The target was an HNH endonuclease family protein from Klebsiella pneumoniae. Its site was a mostly helical surface near the C-terminal end, with loops alongside, and the binder was a nanobody of 120 residues.

Target sequence: YGSLEEDGSADPHTRDVLLLQSMLRITYTSPRTMHWITKVLRWLSVKAPRDVKHADLADLLKGYARSKVKETFSFEKDQQPQGFGISRIVFSYLDYLLLSDSSKRDFKFQFRTSIEHFYPQHPDKEQSGAVVSGSSLNLLGNLALVSVSANSKFSNSLPRAKAENFKDTIELQSPKLKRMAEITRNTNWDDQQITAHHEAMVTLLRDDVSLVEASGRSNPGR

Starting nanobody: EVQLAESGGGLVEPGGSLRLSCAASGRTIGNDNVGWGRQAPGKQRELVATILYDDFARYVDSVKGRFTISRDNAKNTVYLQMNSLKPEDTAVYYCNARRMGSSFGENISWGQGTQVTVSS

This is the structural model for those sequences.
């Protein structure tokens, strides 16, 4: 079959497949970028229906996402993408990685095409707020993927105004953005919080994407 | 410069529990991203769990629901609570810390490791 309809199983692997498939579907929407569908169809074409396990399919979809992150996101300081140069799969996969098992039940990936600057590029200077350096503004630590309508609602609002006035919108859009809003409500959102969140997000990607290579550390005496 | 000391390993029966500790000295690690890895005989080292500076935790699938990583900043220590242990969990367990503010994951410090053996 050409479609990935999941049976009504309640097991965690079925839910994970649905979530990962929706993540890829909203990220890769053109025929030139839909290679993940071809990979899934080829994988299915060599299996009897009884041999199709949701855990293996989830692993295939994660593997595809990891490969795309590796292609588009350098972990080298001088080559790391910024701003609108960050591929959408990086945001979408981070959002997936940030979901707890219980949150996976309720979260739905929506079409999102706008990169949101949580500290805005053109802040309203009449509002009291943290000053953010130009070097922090375009870091992954200050960015999230949202819908066009959410981006319009946020406008040039400062981070505290976004976090307080648009809580429901933020929670529907992005687990990453939700965390940025929570940090803002609990403390602040300046260069320190942006840098800390940035390094945490890069750590999360590196650990997940490079599992075999990252976990292959030699154990010689020091 | 940080020094990491793992402890709490040992011999345990299948289904049992152990709590590993990663105590840091030389500097605080409360703002670090800290991880646990393990290496079984004849296998490559694998990442087991990560705790981010803000206490977000992530686990490899094989340990989800059985292992819990946690942090006690007052003691400058990170823990790995391991429940429902299986023979497949037998390995040397290592912790690592990634220095805050150094950019892009460069300054990783590793401990010496603690042996966990699960057998009847």
């Amino acid at each position: 079959y050409g479609s990935l309809e999941e049976d009504g199983s309640a097991d965690p692997h079925t839910r994970d497949v649905l979530l990962l498939q929706s993540m890829l579907r909203i990220t890769y929407t053109s025929p030139r970028t839909m290679h993940w569908i071809t990979k899934v169809l080829r994988w299915l074409s060599v299996k009897a229906p009884r041999d199709v396990k949701h855990a293996d399919l989830a692993d295939l979809l994660k593997g595809y996402a990891r490969s795309k992150v590796k292609e588009t996101f350098s972990f080298e300081k001088d080559q790391q993408p910024q701003g609108f140069g960050i591929s959408r799969i990086v945001f979408s996969y981070l959002d997936y990685l940030l979901l707890s098992d219980s949150s996976k039940r309720d979260f739905k990936f929506q079409f999102r095409t706008s990169i949101e600057h949580f500290y805005p590029q053109h802040p309203d200077k009449e509002q009291s707020g943290a000053v953010v350096s130009g070097s922090s503004l375009n870091l992954l630590g200050n960015l999230a993927l949202v819908s066009v309508s959410a981006n319009s609602k946020f406008s040039n609002s400062l981070p505290r105004a976004k976090a307080e006035n648009f809580k429901d919108t933020i929670e529907l859009q992005s687990p990453k953005l939700k965390r940025m809003a929570e940090i803002t409500r609990n403390t602040n959102w300046d260069d320190q919080q942006i840098t800390a969140h940035h390094e945490a997000m890069v750590t999360l990607l590196r650990d997940d994407v490079s599992l075999v290579e990252a976990s292959g550390r030699s154990n010689p005496g020091r | 410069e940080v020094q990491l000391a793992e402890s709490g390993g040992g011999l345990v029966e299948p289904g049992g529990s152990l709590r590993l500790s990663c105590a840091a000295s030389g500097r605080t690690i409360g703002n670090d991203n800290v991880g646990w890895g393990r290496q079984a005989p004849g296998k490559q080292r694998e990442l087991v769990a990560t705790i981010l500076y803000d206490d977000f935790a992530r686990y490899v699938d094989s340990v989800k629901g059985r292992f819990t990583i946690s942090r006690d900043n007052a003691k400058n220590t990170v823990y790995l609570q391991m429940n429902s242990l299986k023979p497949e969990d037998t390995a040397v367990y290592y912790c690592n810390a990634r220095r805050m503010g150094s950019s892009f994951g460069e300054n990783i410090s590793w401990g010496q490791g603690t042996q966990v053996t699960v057998s009847s």

Residues are numbered sequentially along each chain, not by an antibody scheme. All structures and outcomes here were computed, and none was confirmed by experiment. Each trial changed the running best, initially the starting nanobody, and was compared with it.

Trial 1 made F56R in CDR2, where the phenylalanine lay against target L98, R179 and L204. The prediction was a far worse binder. The variant could not be placed reliably on the target. Arginine probably suited neither the nonpolar leucines nor the positive charge of target R179.

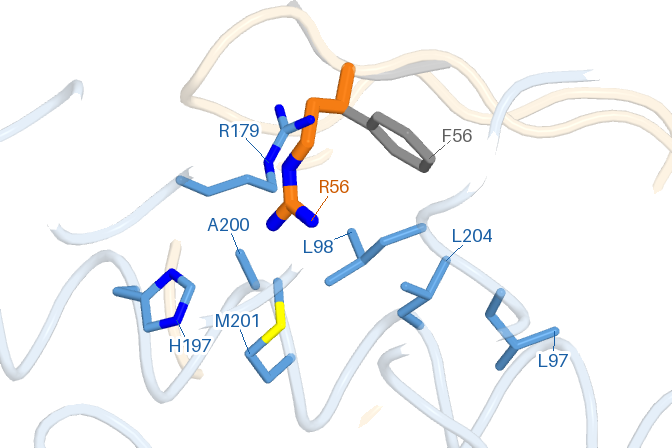
F56R laid onto the earlier pose near target L98, R179 and L204, with the old side chain gray, the new one orange and target residues blue. These views use one predicted model apiece and draw its polar contacts as dashes; the discussion ignores those that don't recur across predictions.

Trial 2 made L52M at a CDR2 leucine resting on target A200 and T203. The computed binding call was a large loss, and the docking became uncertain. A branched leucine may have fitted over the small alanine better than the longer, more flexible methionine.

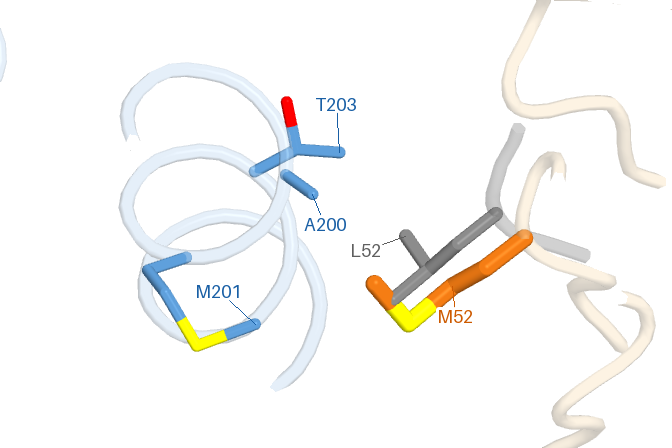
L52M beside target A200, M201 and T203.

Trial 3 made D54G in CDR2, replacing an aspartate that formed a salt bridge with target R179. In the model, this appeared to leave the binder far worse at binding, with no dependable pose. Glycine has no side chain to pair with arginine, and it may also have loosened the loop.

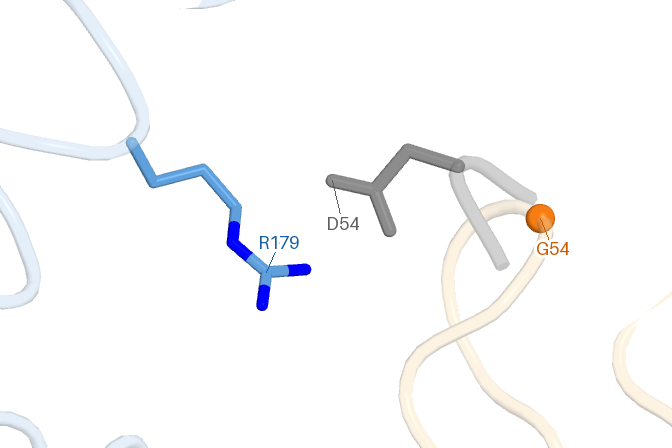
D54G beside target R179.

Trial 4 made N33D in CDR1, where the asparagine touched and hydrogen-bonded to target T203. Afterwards the binder was expected to show a large loss in affinity relative to the running best. Its placement was unresolved, but the likely cost was a negative charge near target E199, along with the loss of the amide's hydrogen-bond donor.

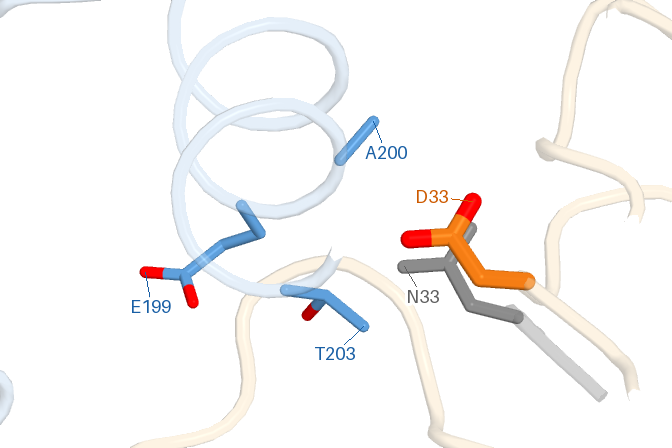
N33D near target E199, A200 and T203.

Trial 5 combined L52N, R98K and S103N. Binder L52 sat on target A200 and T203. In CDR3, R98 touched target T203 and paired with D207, while binder S103 made a backbone hydrogen bond to target E199. Predicted binding deteriorated sharply, and no trustworthy complex emerged. A polar residue in the leucine's place or a weakened salt bridge could have contributed, but the changes were not separated.

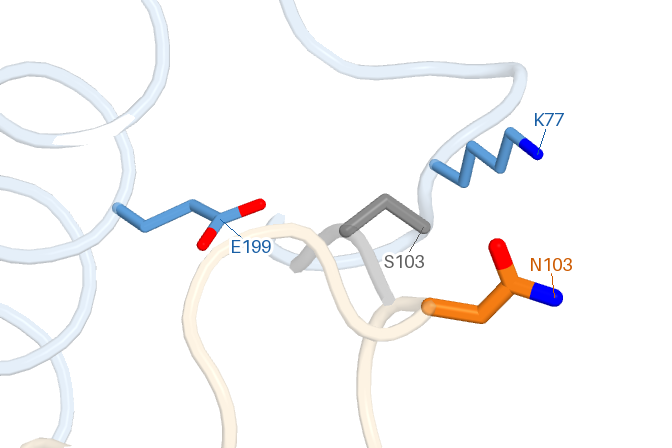
S103N laid onto the earlier pose near target K77 and E199.

Trial 6 made R99L in CDR3, where the arginine only grazed target E199. The model gave a better binder, and this became the running best. Leucine had just as little contact, but its neighbors adjusted: binder M100 moved from target A196 to E199, binder S102 gained a hydrogen bond to that glutamate, and binder S103 gained a backbone hydrogen bond to target R206. The benefit therefore seemed to come indirectly, from how the loop settled.

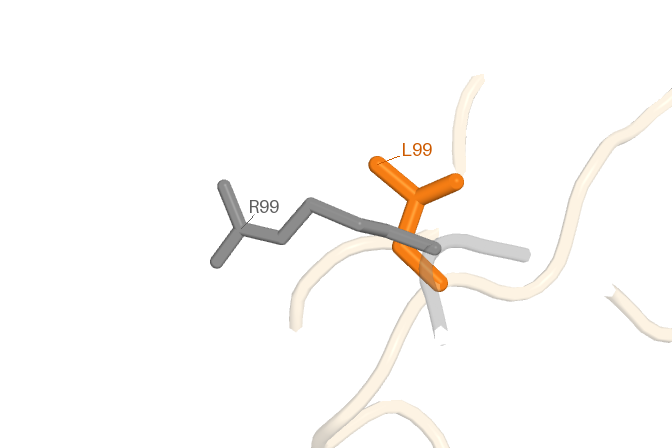
R99L, with no target residue close enough to be drawn.

Trial 7 made M100V at the adjacent methionine, which now lay on target T195 and E199. The predicted binding call was a loss. Valine touched target A196 and E199, the pose shifted, binder S102 lost its hydrogen bonds to target E199, and binder L52 left target L204. The shorter, beta-branched side chain may have disturbed the seating of CDR3 in this background.

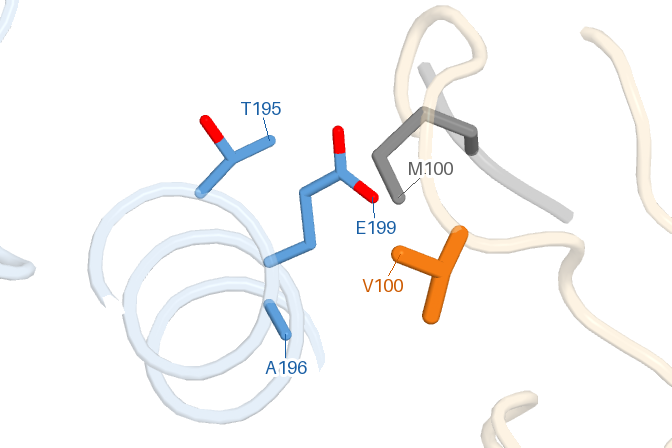
M100V near target T195, A196 and E199.

Trial 8 combined N33Y, L52M and F56V. Binder N33 touched target A200 and hydrogen-bonded to T203, binder L52 met target A200 and L204, and binder F56 covered target L98 and R179. In the model, the set appeared to make binding far worse. Tyrosine reached target T203 and hydrogen-bonded to D207, while methionine kept only A200 and valine only L98. The nanobody shifted, so that its T50 lost a hydrogen bond to target D207 and its Y53 left target A196 and A200. New contacts, including a salt bridge from binder D55 to target R179, apparently did not make up for the disrupted center.

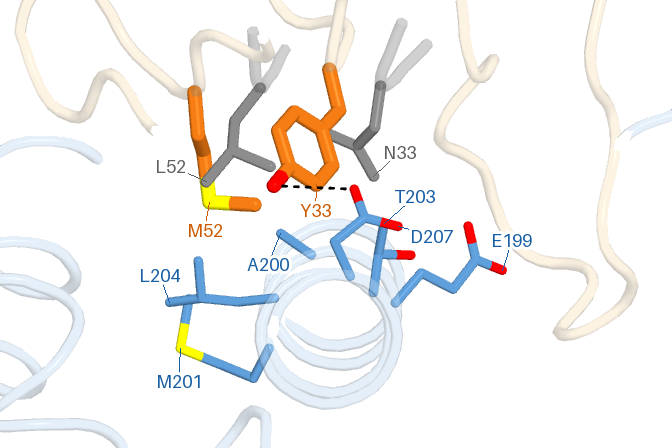
N33Y and L52M near target A200, T203, L204 and D207.

Trial 9 combined T50V, D54E and S103E. Binder T50 hydrogen-bonded to target D207, binder D54 paired with target R179, and binder S103 bonded to target E199 and R206 while touching V202. The variant was expected to show a steep drop in affinity, and it had no reliable pose. Possible causes were the missing hydroxyl at position 50, an overlong acid at 54, and a new negative charge beside target E199.

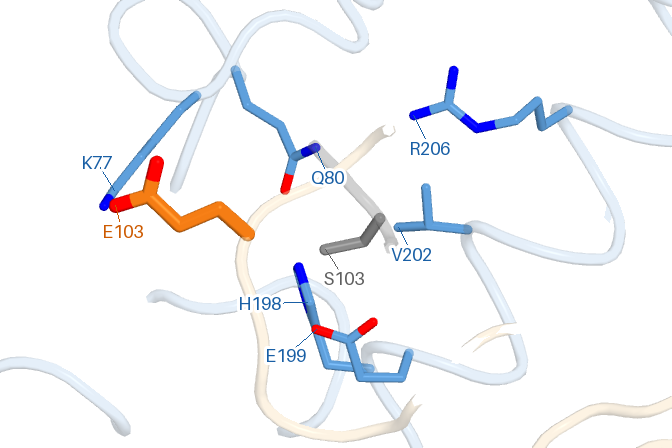
S103E laid onto the earlier pose near target E199, V202 and R206.

Trial 10 combined N31Y, Y53F and M100V. Binder N31 in CDR1 had no consistent contact, binder Y53 lay on target A196, H197 and A200, and binder M100 touched target T195 and E199. Modelled binding improved, and all three changes entered the running best. Y31 hydrogen-bonded to target Q192 and leaned on it and A196. F53 kept the old ring's contacts and added target I183, which binder D54 now also touched, while V100 spanned target T195, A196 and E199. Since M100V alone had been unfavorable, the aromatic changes probably outweighed or accommodated it.

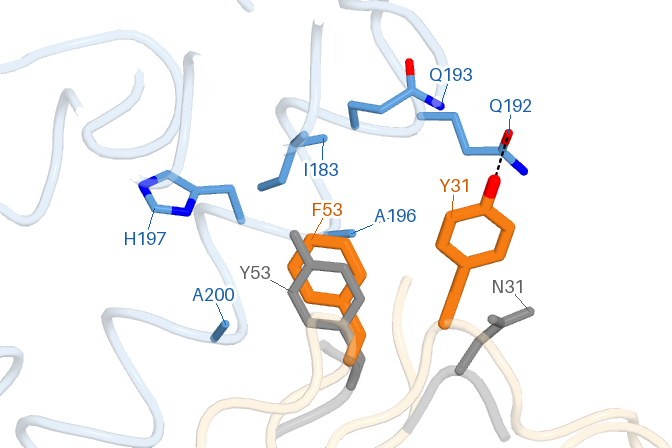
Y53F and N31Y near target I183, Q192, A196 and H197.

Trial 11 combined L52M, S102R and G105D. Binder L52 rested on target A200 and T203, and neither CDR3 residue held a steady contact. The computed result was a far worse binder. Methionine met target A200 and L204, the new charged residues found no lasting partners, and binder T50 lost its hydrogen bond to target D207. L52M was the likeliest cause, given its effect alone.

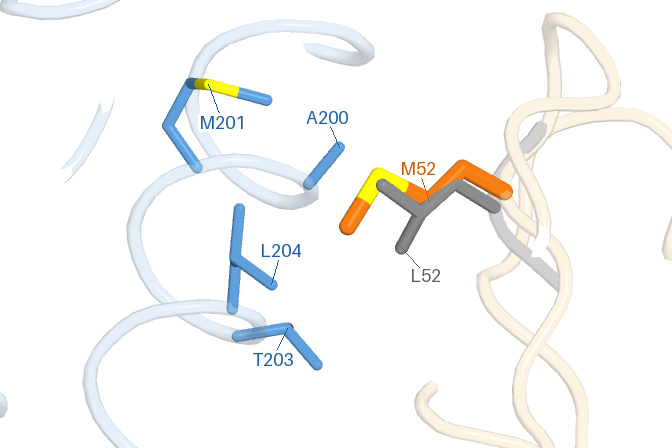
L52M among target A200, M201, T203 and L204.

Trial 12 made G101S at a CDR3 glycine that only brushed target E199. The modelled binding call was essentially no change, and the running best stayed. Serine made just a glancing contact with target K77, suggesting room for a small side chain but little for it to grip.

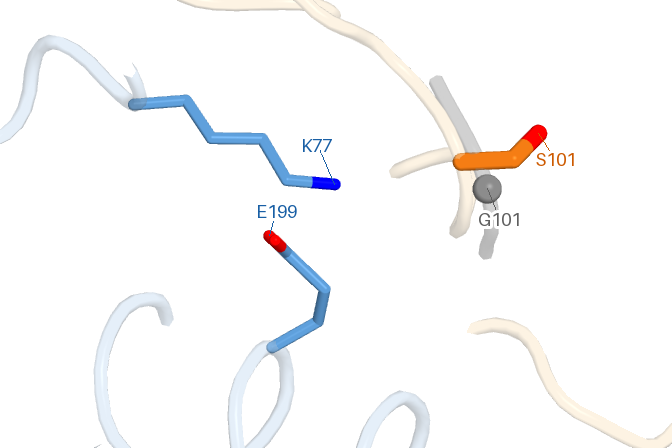
G101S near target K77 and E199.

Trial 13 made E106H at a CDR3 glutamate with no stable target partner. In the model, this appeared to leave the binder no better or worse, and it was not kept. Histidine also lacked a partner, which probably explained the tolerance, although binder F56 picked up a contact with target L204.

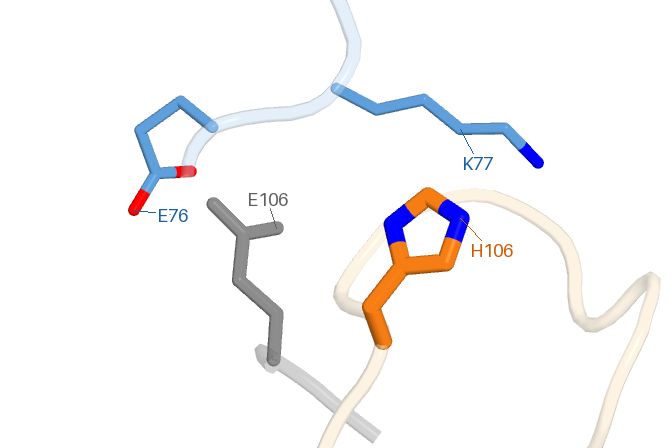
E106H near target E76 and K77.

Trial 14 combined T50S, F53L and D54Y in CDR2. Binder T50 bonded to target D207, binder F53 covered target I183, A196, H197 and A200, and binder D54 held target R179 and touched I183. A large loss in affinity was predicted. In a shifted pose, serine had no steady contact, leucine kept only target A196, and tyrosine only target I183. Binder Y31 also lost its hydrogen bond to target Q192. Reduced packing and missing polar anchors probably both mattered.

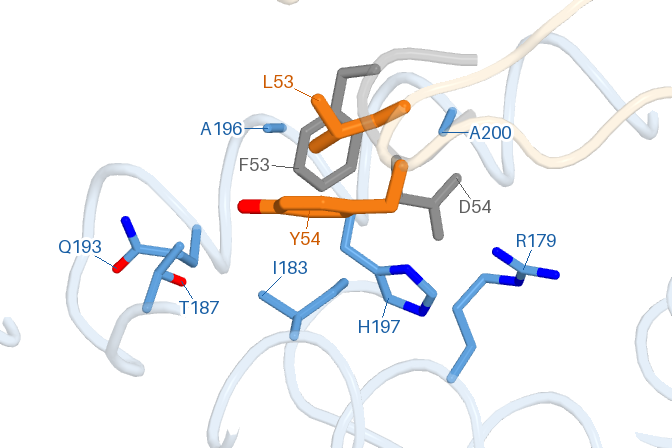
F53L and D54Y near target R179, I183, A196 and H197.

Trial 15 made Y31N, restoring the original residue where tyrosine bonded to target Q192 and lay against it and A196. Computed binding deteriorated. Asparagine scarcely reached either residue, and binder D54 lost touch with target I183. This isolated a contribution from the tyrosine, most likely through its reach and broad ring.

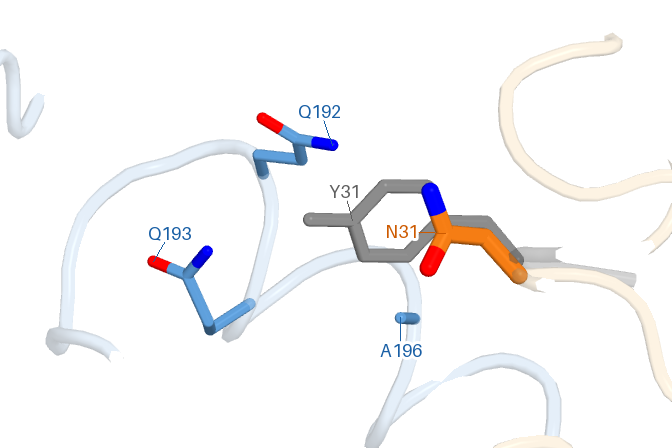
Y31N near target Q192, Q193 and A196.

Trial 16 combined D55G and Y59T in CDR2 with G101S. Binder D55 skimmed target R179, binder Y59 had no regular contact, and binder G101 lightly met target E199. The prediction was a better binder, and all three changes were kept. G55 still only skimmed target R179, T59 found no partner, and S101 brushed target K77, while binder R98 gained packing against target T203. These contacts did not clearly explain the gain. G101S alone had been neutral, which pointed to the CDR2 changes or to the combination.

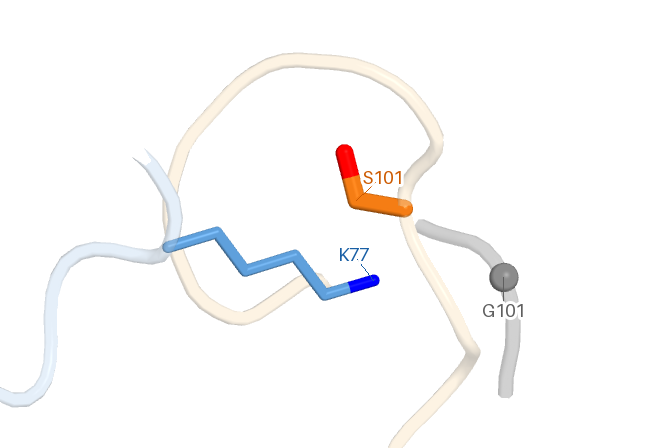
G101S near target K77, with the old binder laid onto the new pose.

The overall best was the design from trial 16, carrying N31Y, Y53F, D55G, Y59T, R99L, M100V and G101S. It was predicted to bind far better than the starting nanobody, and its interface was modelled with confidence.

Final sequence: EVQLAESGGGLVEPGGSLRLSCAASGRTIGYDNVGWGRQAPGKQRELVATILFDGFARTVDSVKGRFTISRDNAKNTVYLQMNSLKPEDTAVYYCNARLVSSSFGENISWGQGTQVTVSS

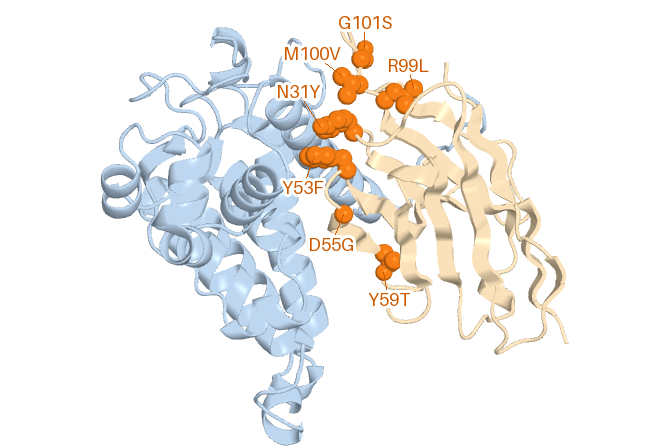
The whole final complex, with the target pale blue, the binder pale orange and side chains that differ from the start shown as orange spheres.

Overall, the predictions favored a binder that laid nonpolar and aromatic side chains along the target's helices. That meant a tyrosine at binder position 31 reaching target Q192 and A196, a leucine at 52 over target A200 and T203, an aromatic ring at 53 across target A196, H197 and A200, and a phenylalanine at 56 against target L98 and R179.

Around this patch, the favored designs kept matched polar partners: binder N33 with target T203, binder D54 with target R179, and binder T50 and R98 with target D207, although those last two were only changed alongside other positions. In CDR3, leucine was preferred to arginine at 99 despite hardly meeting the target, and positions 101 and 106 tolerated the single changes tried.

The predictions argued against methionine at binder position 52, arginine at 56, aspartate at 33 and glycine at 54. Valine at 100 was disfavored alone and was carried forward only together with binder Y31 and F53. Combinations that broke the hydrogen bond between binder T50 and target D207 also fared poorly in the model, even when they made new contacts elsewhere.